Client: How does a nanobody grip a site made largely of greasy side chains and loop backbone? The target is a PEBP-like protein from Fusarium.

Target sequence: MHPDVDKALALANKDSTTKLEVVFDGKVIPSGDKVQKNAAHATPQLNLINGEPGTYIAVSLDLDAPVVSLPFLSPIMHWIHPNLESHGVGILKENTPSLVDWLAPTPPPFSGPHRYMFVVYKQPSTWDNEQWKARFAKSMGVWKRTNWHLEKFTRKAGLEDPVAASYFYV

Starting nanobody: EVKLVESGGGLVQPGGSLRLSCAASGSSLRIIVMGWYRQTPGKQRDLVADILGSYMIVYGDSVKGRFTISRDNTKNTVYLQMNSLKPEDTAVYYCYGVDSGGEEYWGQGTQVTVSS

In silico complex, binder last:
């Protein structure tokens, strides 16, 4: 598995004061919970508990595609959202649209549940949203999302260690 | 060698419908992704829709709600039902496929023209 994915997953399992809450239609999904597919259809919102005020970037990945027993397409990128603003409390404010739109979970029926991981990073002051929009299509096709290299993204964007992470099963 | 053959393009009036199909032949490997891209002169190819297996579908923003991608049970043919066509849908439509070994394939394209 990719080292940056392993780092984010380890952070999601760590007991820390800074936590990421994933919210669908006003409902908080605790880390590690199993969620019905239709409950994760809408675009998520994020709450960063005990995080510093500032601007953040979120990424979401399916870690278990196509099937848990043989995840050779993993990770599949489901979402990239920059310019998420924290004022120290509450749902992160979306100052711009997502860079790559949320692709709702559709794990195949013959697989066990897939882990959908969310990770947030502090957004660097060097982030140029228009340049990044030119690199991505908001409706990125399914093949371009498979075997997605989180490390290449974090390196090119100048992202440091993840601030918080969470995952749920679908 | 895999070949992708498109059919169903043509001239249609605004508000009309067309159905594109694309058949893959010549591969012993399963084609795991199939889909459609389109291109107007001077622009890059844009995603119209693609499908992984029979369960994960992505649509381009400009076609959501109007176009439907489907794949038959043989999994070697993909269809694009295009409804409520607009002049801005005028483009060359390319079939796209990826086999289980990760090799990508493109069709030669079929012209769709939406004009009164």
């Amino acid at each position: 598995m990719h080292p940056d994915v392993d780092k984010a997953l380890a952070l999601a399992n760590k007991d820390s004061t800074t936590k990421l809450e994933v919210v669908f239609d006003g409902k908080v999904i605790p880390s590690g919970d199993k969620v019905q597919k239709n409950a994760a259809h809408a675009t998520p919102q994020l709450n960063l508990i005990n995080g510093e005020p500032g601007t953040y970037i979120a990424v979401s990945l399916d870690l278990d595609a196509p099937v848990v027993s043989l995840p050779f397409l993993s990770p599949i990128m489901h979402w990239i959202h920059p310019n998420l603003e924290s004022h120290g409390v509450g749902i992160l404010k979306e100052n711009t649209p997502s860079l790559v739109d949320w692709l709702a979970p559709t794990p195949p029926p013959f697989s066990g549940p897939h882990r959908y991981m969310f990770v947030v990073y502090k957004q660097p002051s060097t982030w140029d949203n228009e340049q990044w929009k030119a690199r991505f299509a908001k409706s990125m096709g399914v093949w371009k999302r498979t075997n997605w290299h989180l490390e290449k993204f974090t390196r090119k964007a100048g992202l440091e260690d993840p601030v918080a992470a969470s995952y749920f099963y679908v | 060698e895999v070949k992708l053959v498109e059919s169903g393009g043509g001239l249609v009036q605004p508000g009309g419908s067309l159905r594109l199909s694309c058949a893959a032949s010549g591969s012993s490997l399963r084609i795991i992704v199939m889909g459609w891209y389109r291109q107007t002169p001077g622009k890059q190819r844009d995603l119209v829709a693609d499908i992984l297996g029979s369960y994960m579908i992505v649509y381009g923003d400009s076609v959501k709600g109007r176009f439907t991608i489907s794949r038959d049970n043989t999994k070697n043919t993909v269809y694009l039902q295009m409804n409520s066509l607009k002049p801005e849908d005028t483009a060359v439509y390319y079939c796209y496929g990826v086999d289980s070994g990760g090799e990508e394939y493109w069709g030669q394209g079929t012209q769709v023209t939406v004009s009164s």

Consultant: It has to cover nonpolar surface without stranding polar groups that would otherwise bond to water. The effects I describe come from a structural model, so structures and outcomes alike are plausible but unverified predictions.

With each chain numbered sequentially, the nanobody's CDR2 lies against target L73, I76, L103, P108, G141 and V142, while CDR1 and CDR3 meet target W143.

Client: What does D50G+V98D do to the nanobody?

Consultant: It brings a large predicted loss, with no reliable placement on the target. In CDR2, glycine removes an aspartate that hydrogen-bonds to the target's V142 backbone. In CDR3, a charge replaces the valine against target W143. Either could be costly.

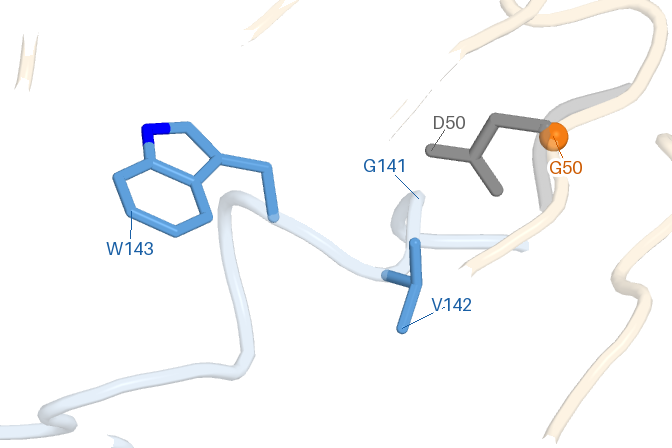
D50G, overlaid on the earlier pose near G141, V142 and W143, with the old side chain gray, the new orange and target residues blue. In every panel, a dashed line is a polar contact in that particular model; the text goes by what most predictions agree on, which may be fewer bonds.

Client: And V58M, in CDR2?

Consultant: The modelled interaction gets weaker. Valine rests against target L103, G141 and V142, whereas methionine keeps only L103. The longer chain probably fits poorly here.

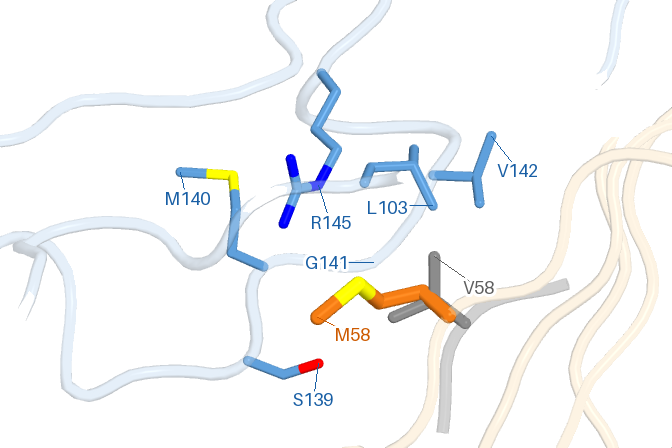
V58M beside target L103, G141 and V142.

Client: What about G102S, in CDR3?

Consultant: Predicted binding is essentially unchanged. Serine turns a glancing contact with target W143 into a fuller one, apparently to little benefit. The starting design remains the running best.

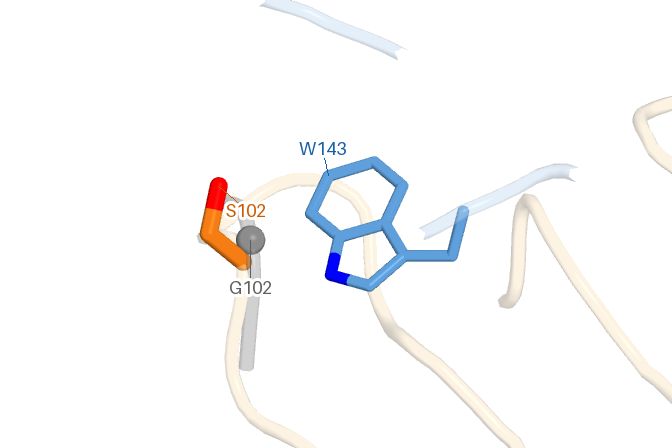
G102S beside target W143.

Client: How does V58A fare?

Consultant: It is predicted to improve binding and becomes the running best. Alanine touches only target G141, and binder I32 slips off target W143. However, binder D50 gains a hydrogen bond to the target's W143 backbone, and binder Y55 a backbone hydrogen bond to target T106. A smaller side chain may let CDR2 settle closer.

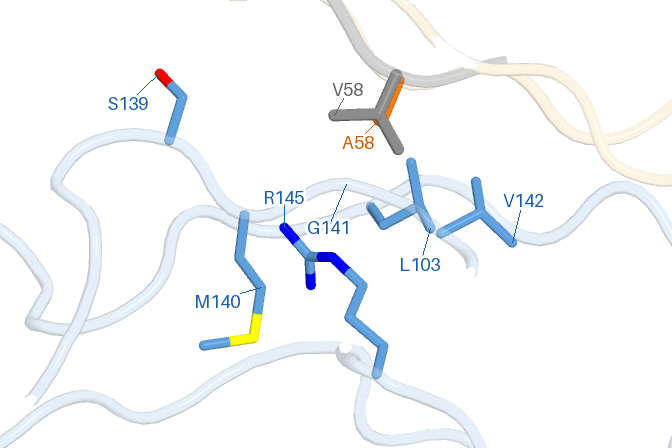
V58A near target L103, G141 and V142.

Client: What follows from I57M+A58I?

Consultant: Predicted binding is reduced. Position 57 stays marginal, while isoleucine at 58 trades target G141 for L103, V142 and R145. Binder I32 and V33 gain contacts too, but D50 loses its bond to the target's W143 backbone. That suggests bulk at 58 holds the loop off, though the mutations aren't separated.

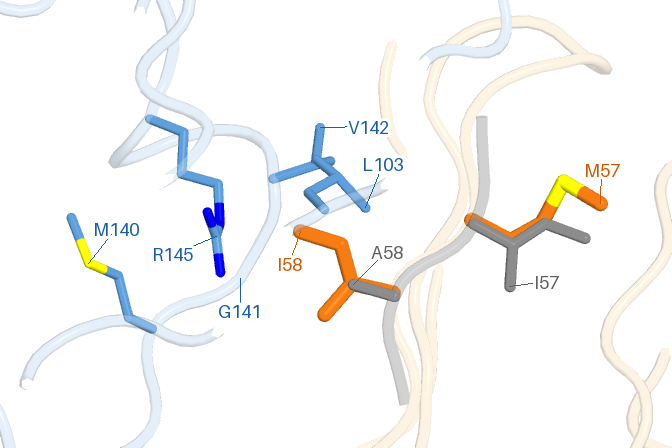
I57M+A58I near target L103, G141, V142 and R145.

Client: And D50I+Y55L+E104M?

Consultant: The modelled interaction gets much weaker, and the binding arrangement becomes uncertain. Nonpolar side chains cannot reproduce D50's hydrogen bonds to the target backbone or binder E104's to target W143. Leucine also replaces the ring against target P108. The blame can't be apportioned.

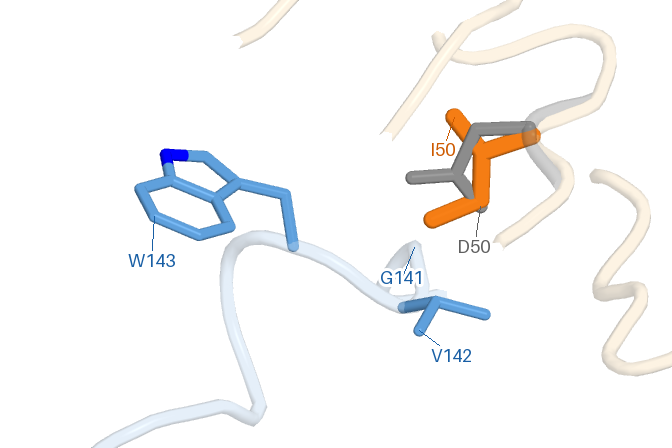
D50I, overlaid on the earlier pose near target G141, V142 and W143.

Client: What happens with V33F+S100Y?

Consultant: Predicted binding stays about level, so neither is kept. In CDR1, phenylalanine extends valine's contact with target W143 to L73, V142 and T146. In CDR3, tyrosine reaches target F72, where serine had no steady partner. The contacts don't explain why this yields nothing.

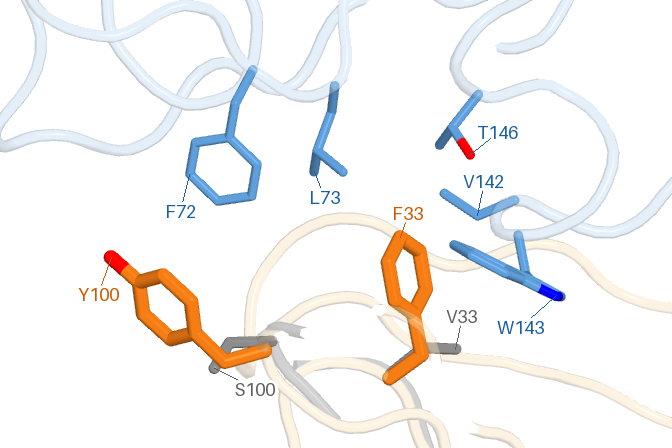
V33F+S100Y near target F72, L73, V142, W143 and T146.

Client: How about V33I+M56W+V98M?

Consultant: That variant is predicted to impair binding severely, leaving no dependable pose. Binder M56 sits among target I76, L103 and V142, where a rigid indole may not fit. Both valines against target W143 also grow, so crowding there is possible too.

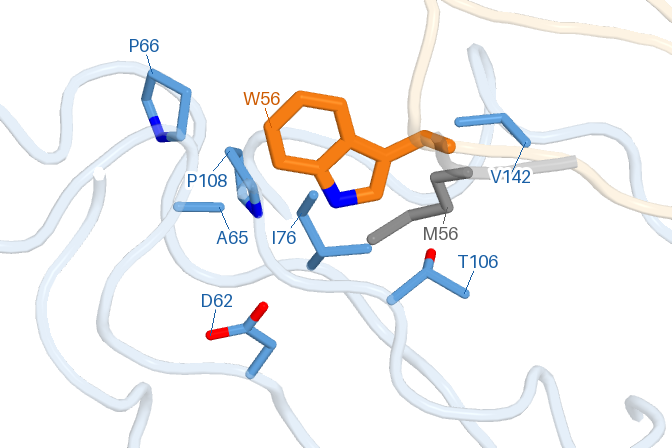
M56W near target P66, I76, T106 and V142.

Client: And Y55W+I57K, both in CDR2?

Consultant: This is a predicted gain, and both join V58A in the running best. Tryptophan keeps the backbone bond to target T106 and the contact with P108, and adds F110. Lysine, like isoleucine, only grazes target L103 and V142. The broader ring, well suited to proline and phenylalanine, is the likelier contributor, though it isn't isolated.

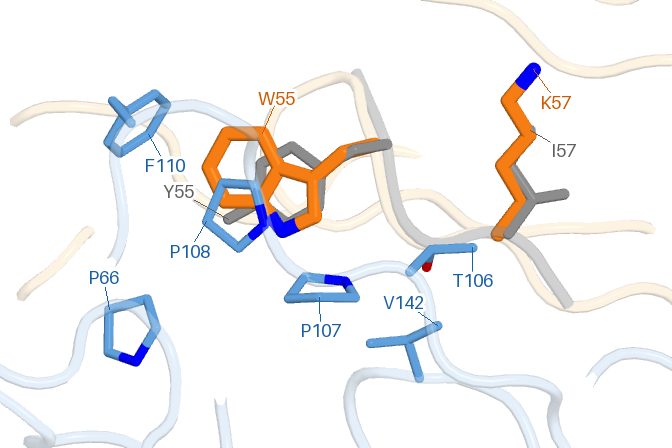
Y55W+I57K near target T106, P108, F110 and V142.

Client: What does L52H do, in the same loop?

Consultant: Predicted binding is sharply reduced. Leucine bridges target L73 and V142, but histidine keeps only L73. A flat, polar ring seems a poor match for these aliphatic neighbours.

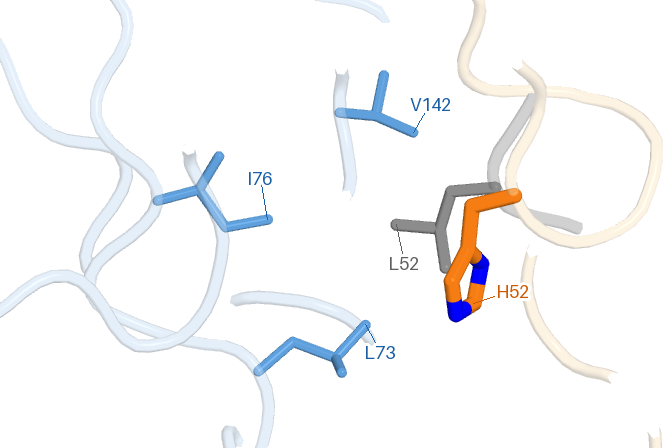
L52H beside target L73, I76 and V142.

Client: And D50H?

Consultant: A large predicted loss results, with no trustworthy docking arrangement. Aspartate's compact carboxylate can accept hydrogen bonds from the target backbone at V142 and W143, in a geometry histidine probably cannot copy. This lone mutation supports a central role for D50.

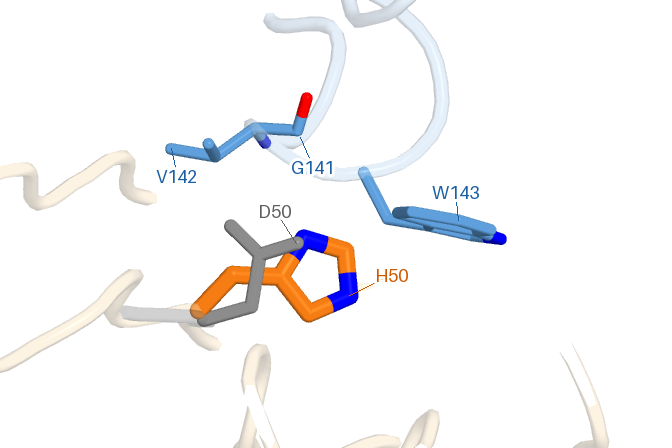
D50H, overlaid on the earlier pose near target G141, V142 and W143.

Client: What comes of L52V+W55F+E104Y?

Consultant: The modelled interaction gets far weaker. Valine keeps target V142 but loses L73, and binder M56 leaves target L103. Phenylalanine retains tryptophan's partners and adds target P109, while tyrosine still hydrogen-bonds to target W143 and now leans on it. The shortened side chain at 52 is my suspect, though unproven.

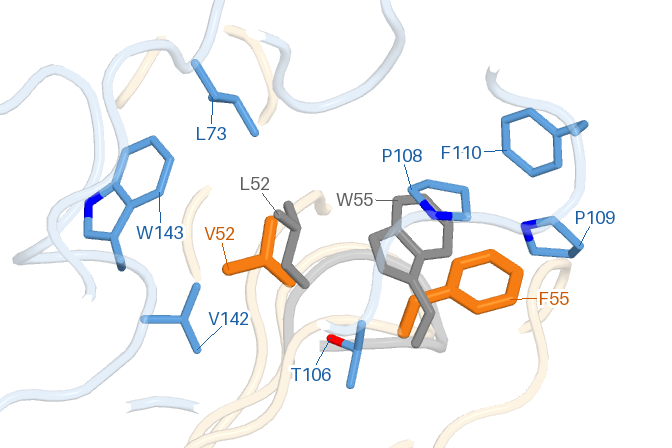
L52V and W55F near target L73, P108, P109, F110 and V142.

Client: And L52F+K57Y?

Consultant: The pair is predicted to impair binding. Phenylalanine keeps target L73 but loses V142, and tyrosine only skims target L103, T106 and V142. Being hydrophobic may not suffice at 52 without leucine's shape.

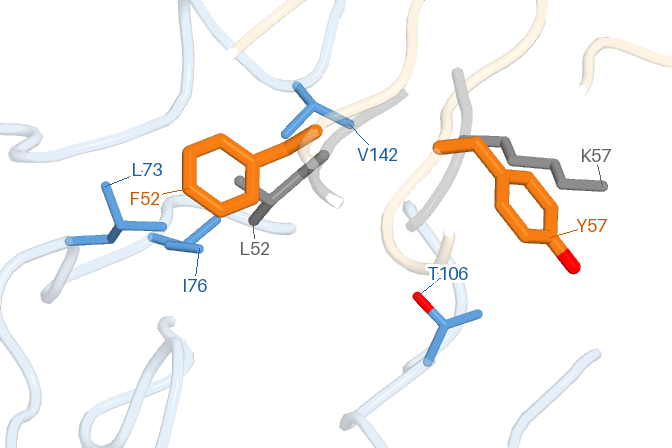
L52F+K57Y near target L73, I76, T106 and V142.

Client: How does I32L+M56Q+G102P fare?

Consultant: The modelled interaction gets stronger, and all three enter the running best. Glutamine gives up target I76, keeps L103 and V142, and hydrogen-bonds to the A104 and T106 backbone and the T106 side chain. Its amide, both donor and acceptor, suits that polar edge.

In CDR1, leucine exchanges faint contacts with target L73 and W143 for a firmer one with F72. Proline settles against target W143, while binder E104 loses its bond there. Glutamine offers an attractive explanation, but the credit belongs to the set.

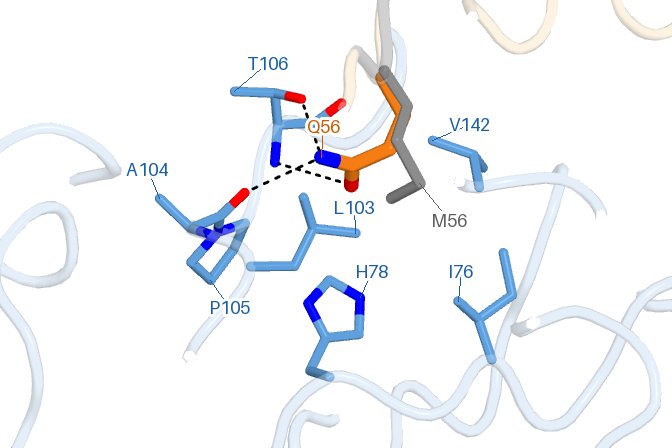
M56Q near target I76, L103, A104, T106 and V142.

Client: What about L52N+K57V+V98I?

Consultant: Predicted binding is greatly reduced, and the model finds no convincing placement. Asparagine puts a polar group where leucine meets target L73 and V142, a plausible cause. Valine at the marginal 57 and a larger residue against target W143 may also contribute.

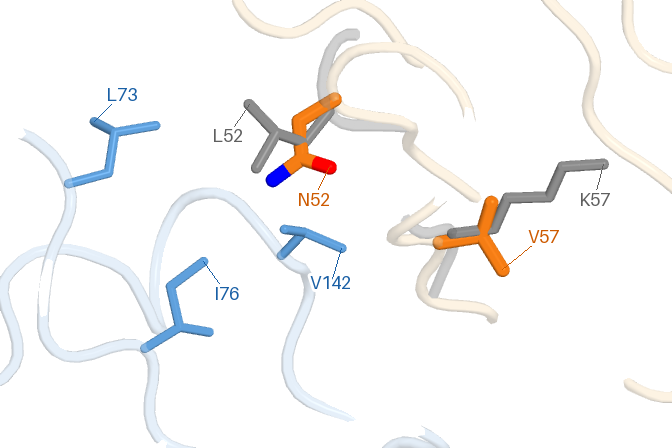
L52N+K57V, overlaid on the earlier pose near target L73, I76 and V142.

Client: And L32V+Y96L+V98Q?

Consultant: Predicted binding holds roughly steady, so the running best stands. Valine keeps target F72, glutamine keeps W143, and leucine meets W143 more fully than tyrosine does. Binder Y37 gains a hydrogen bond to target W143 and binder L47 meets target G141. But binder K64 loses its salt bridge to target D101, and binder P102 leaves W143. These changes may cancel.

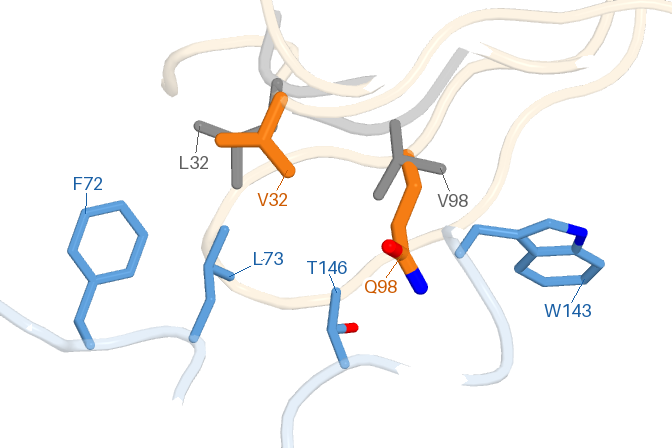
L32V and V98Q near target F72, L73, W143 and T146.

Client: Which design is best overall?

Consultant: The one carrying I32L+Y55W+M56Q+I57K+A58 in place of V58, together with G102P. It shows a large predicted gain over the start, with a confidently modelled interface.

Final nanobody: EVKLVESGGGLVQPGGSLRLSCAASGSSLRILVMGWYRQTPGKQRDLVADILGSWQKAYGDSVKGRFTISRDNTKNTVYLQMNSLKPEDTAVYYCYGVDSGPEEYWGQGTQVTVSS

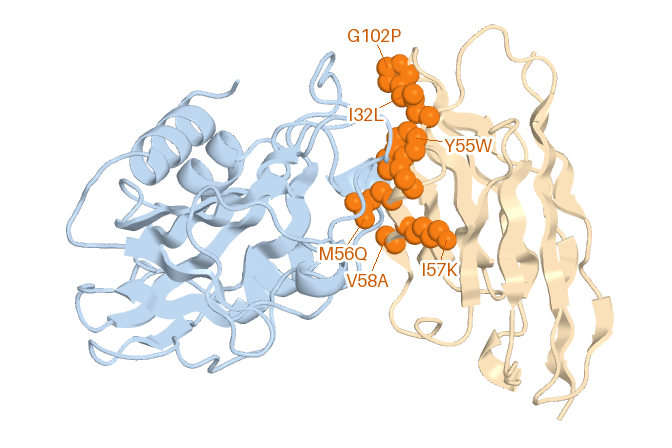
The final complex, with the target pale blue, the binder pale orange and side chains that differ from the start as orange spheres.

Client: So what does this target want from a binder?

Consultant: The predictions favor an interface carried by CDR2. They favor aspartate at 50 to bond with the target's V142 and W143 backbone, leucine at 52 to span target L73 and V142, and a small alanine at 58 against target G141. Single mutations support each of these.

On evidence from combined mutations, they also favor tryptophan at 55 against target P107, P108 and F110, and glutamine at 56 to bond with target A104 and T106. Around that core, binder L32 meets target F72, and binder V33, V98 and P102 cover target W143. In the framework, D61 hydrogen-bonds to target S139 and K64 pairs with target D101.

The predictions argue against replacing D50 or L52 and against adding bulk at 58. They also discourage pursuing contact for its own sake, since extra aromatic rings at 33 and 100 touch more of the target without a predicted gain.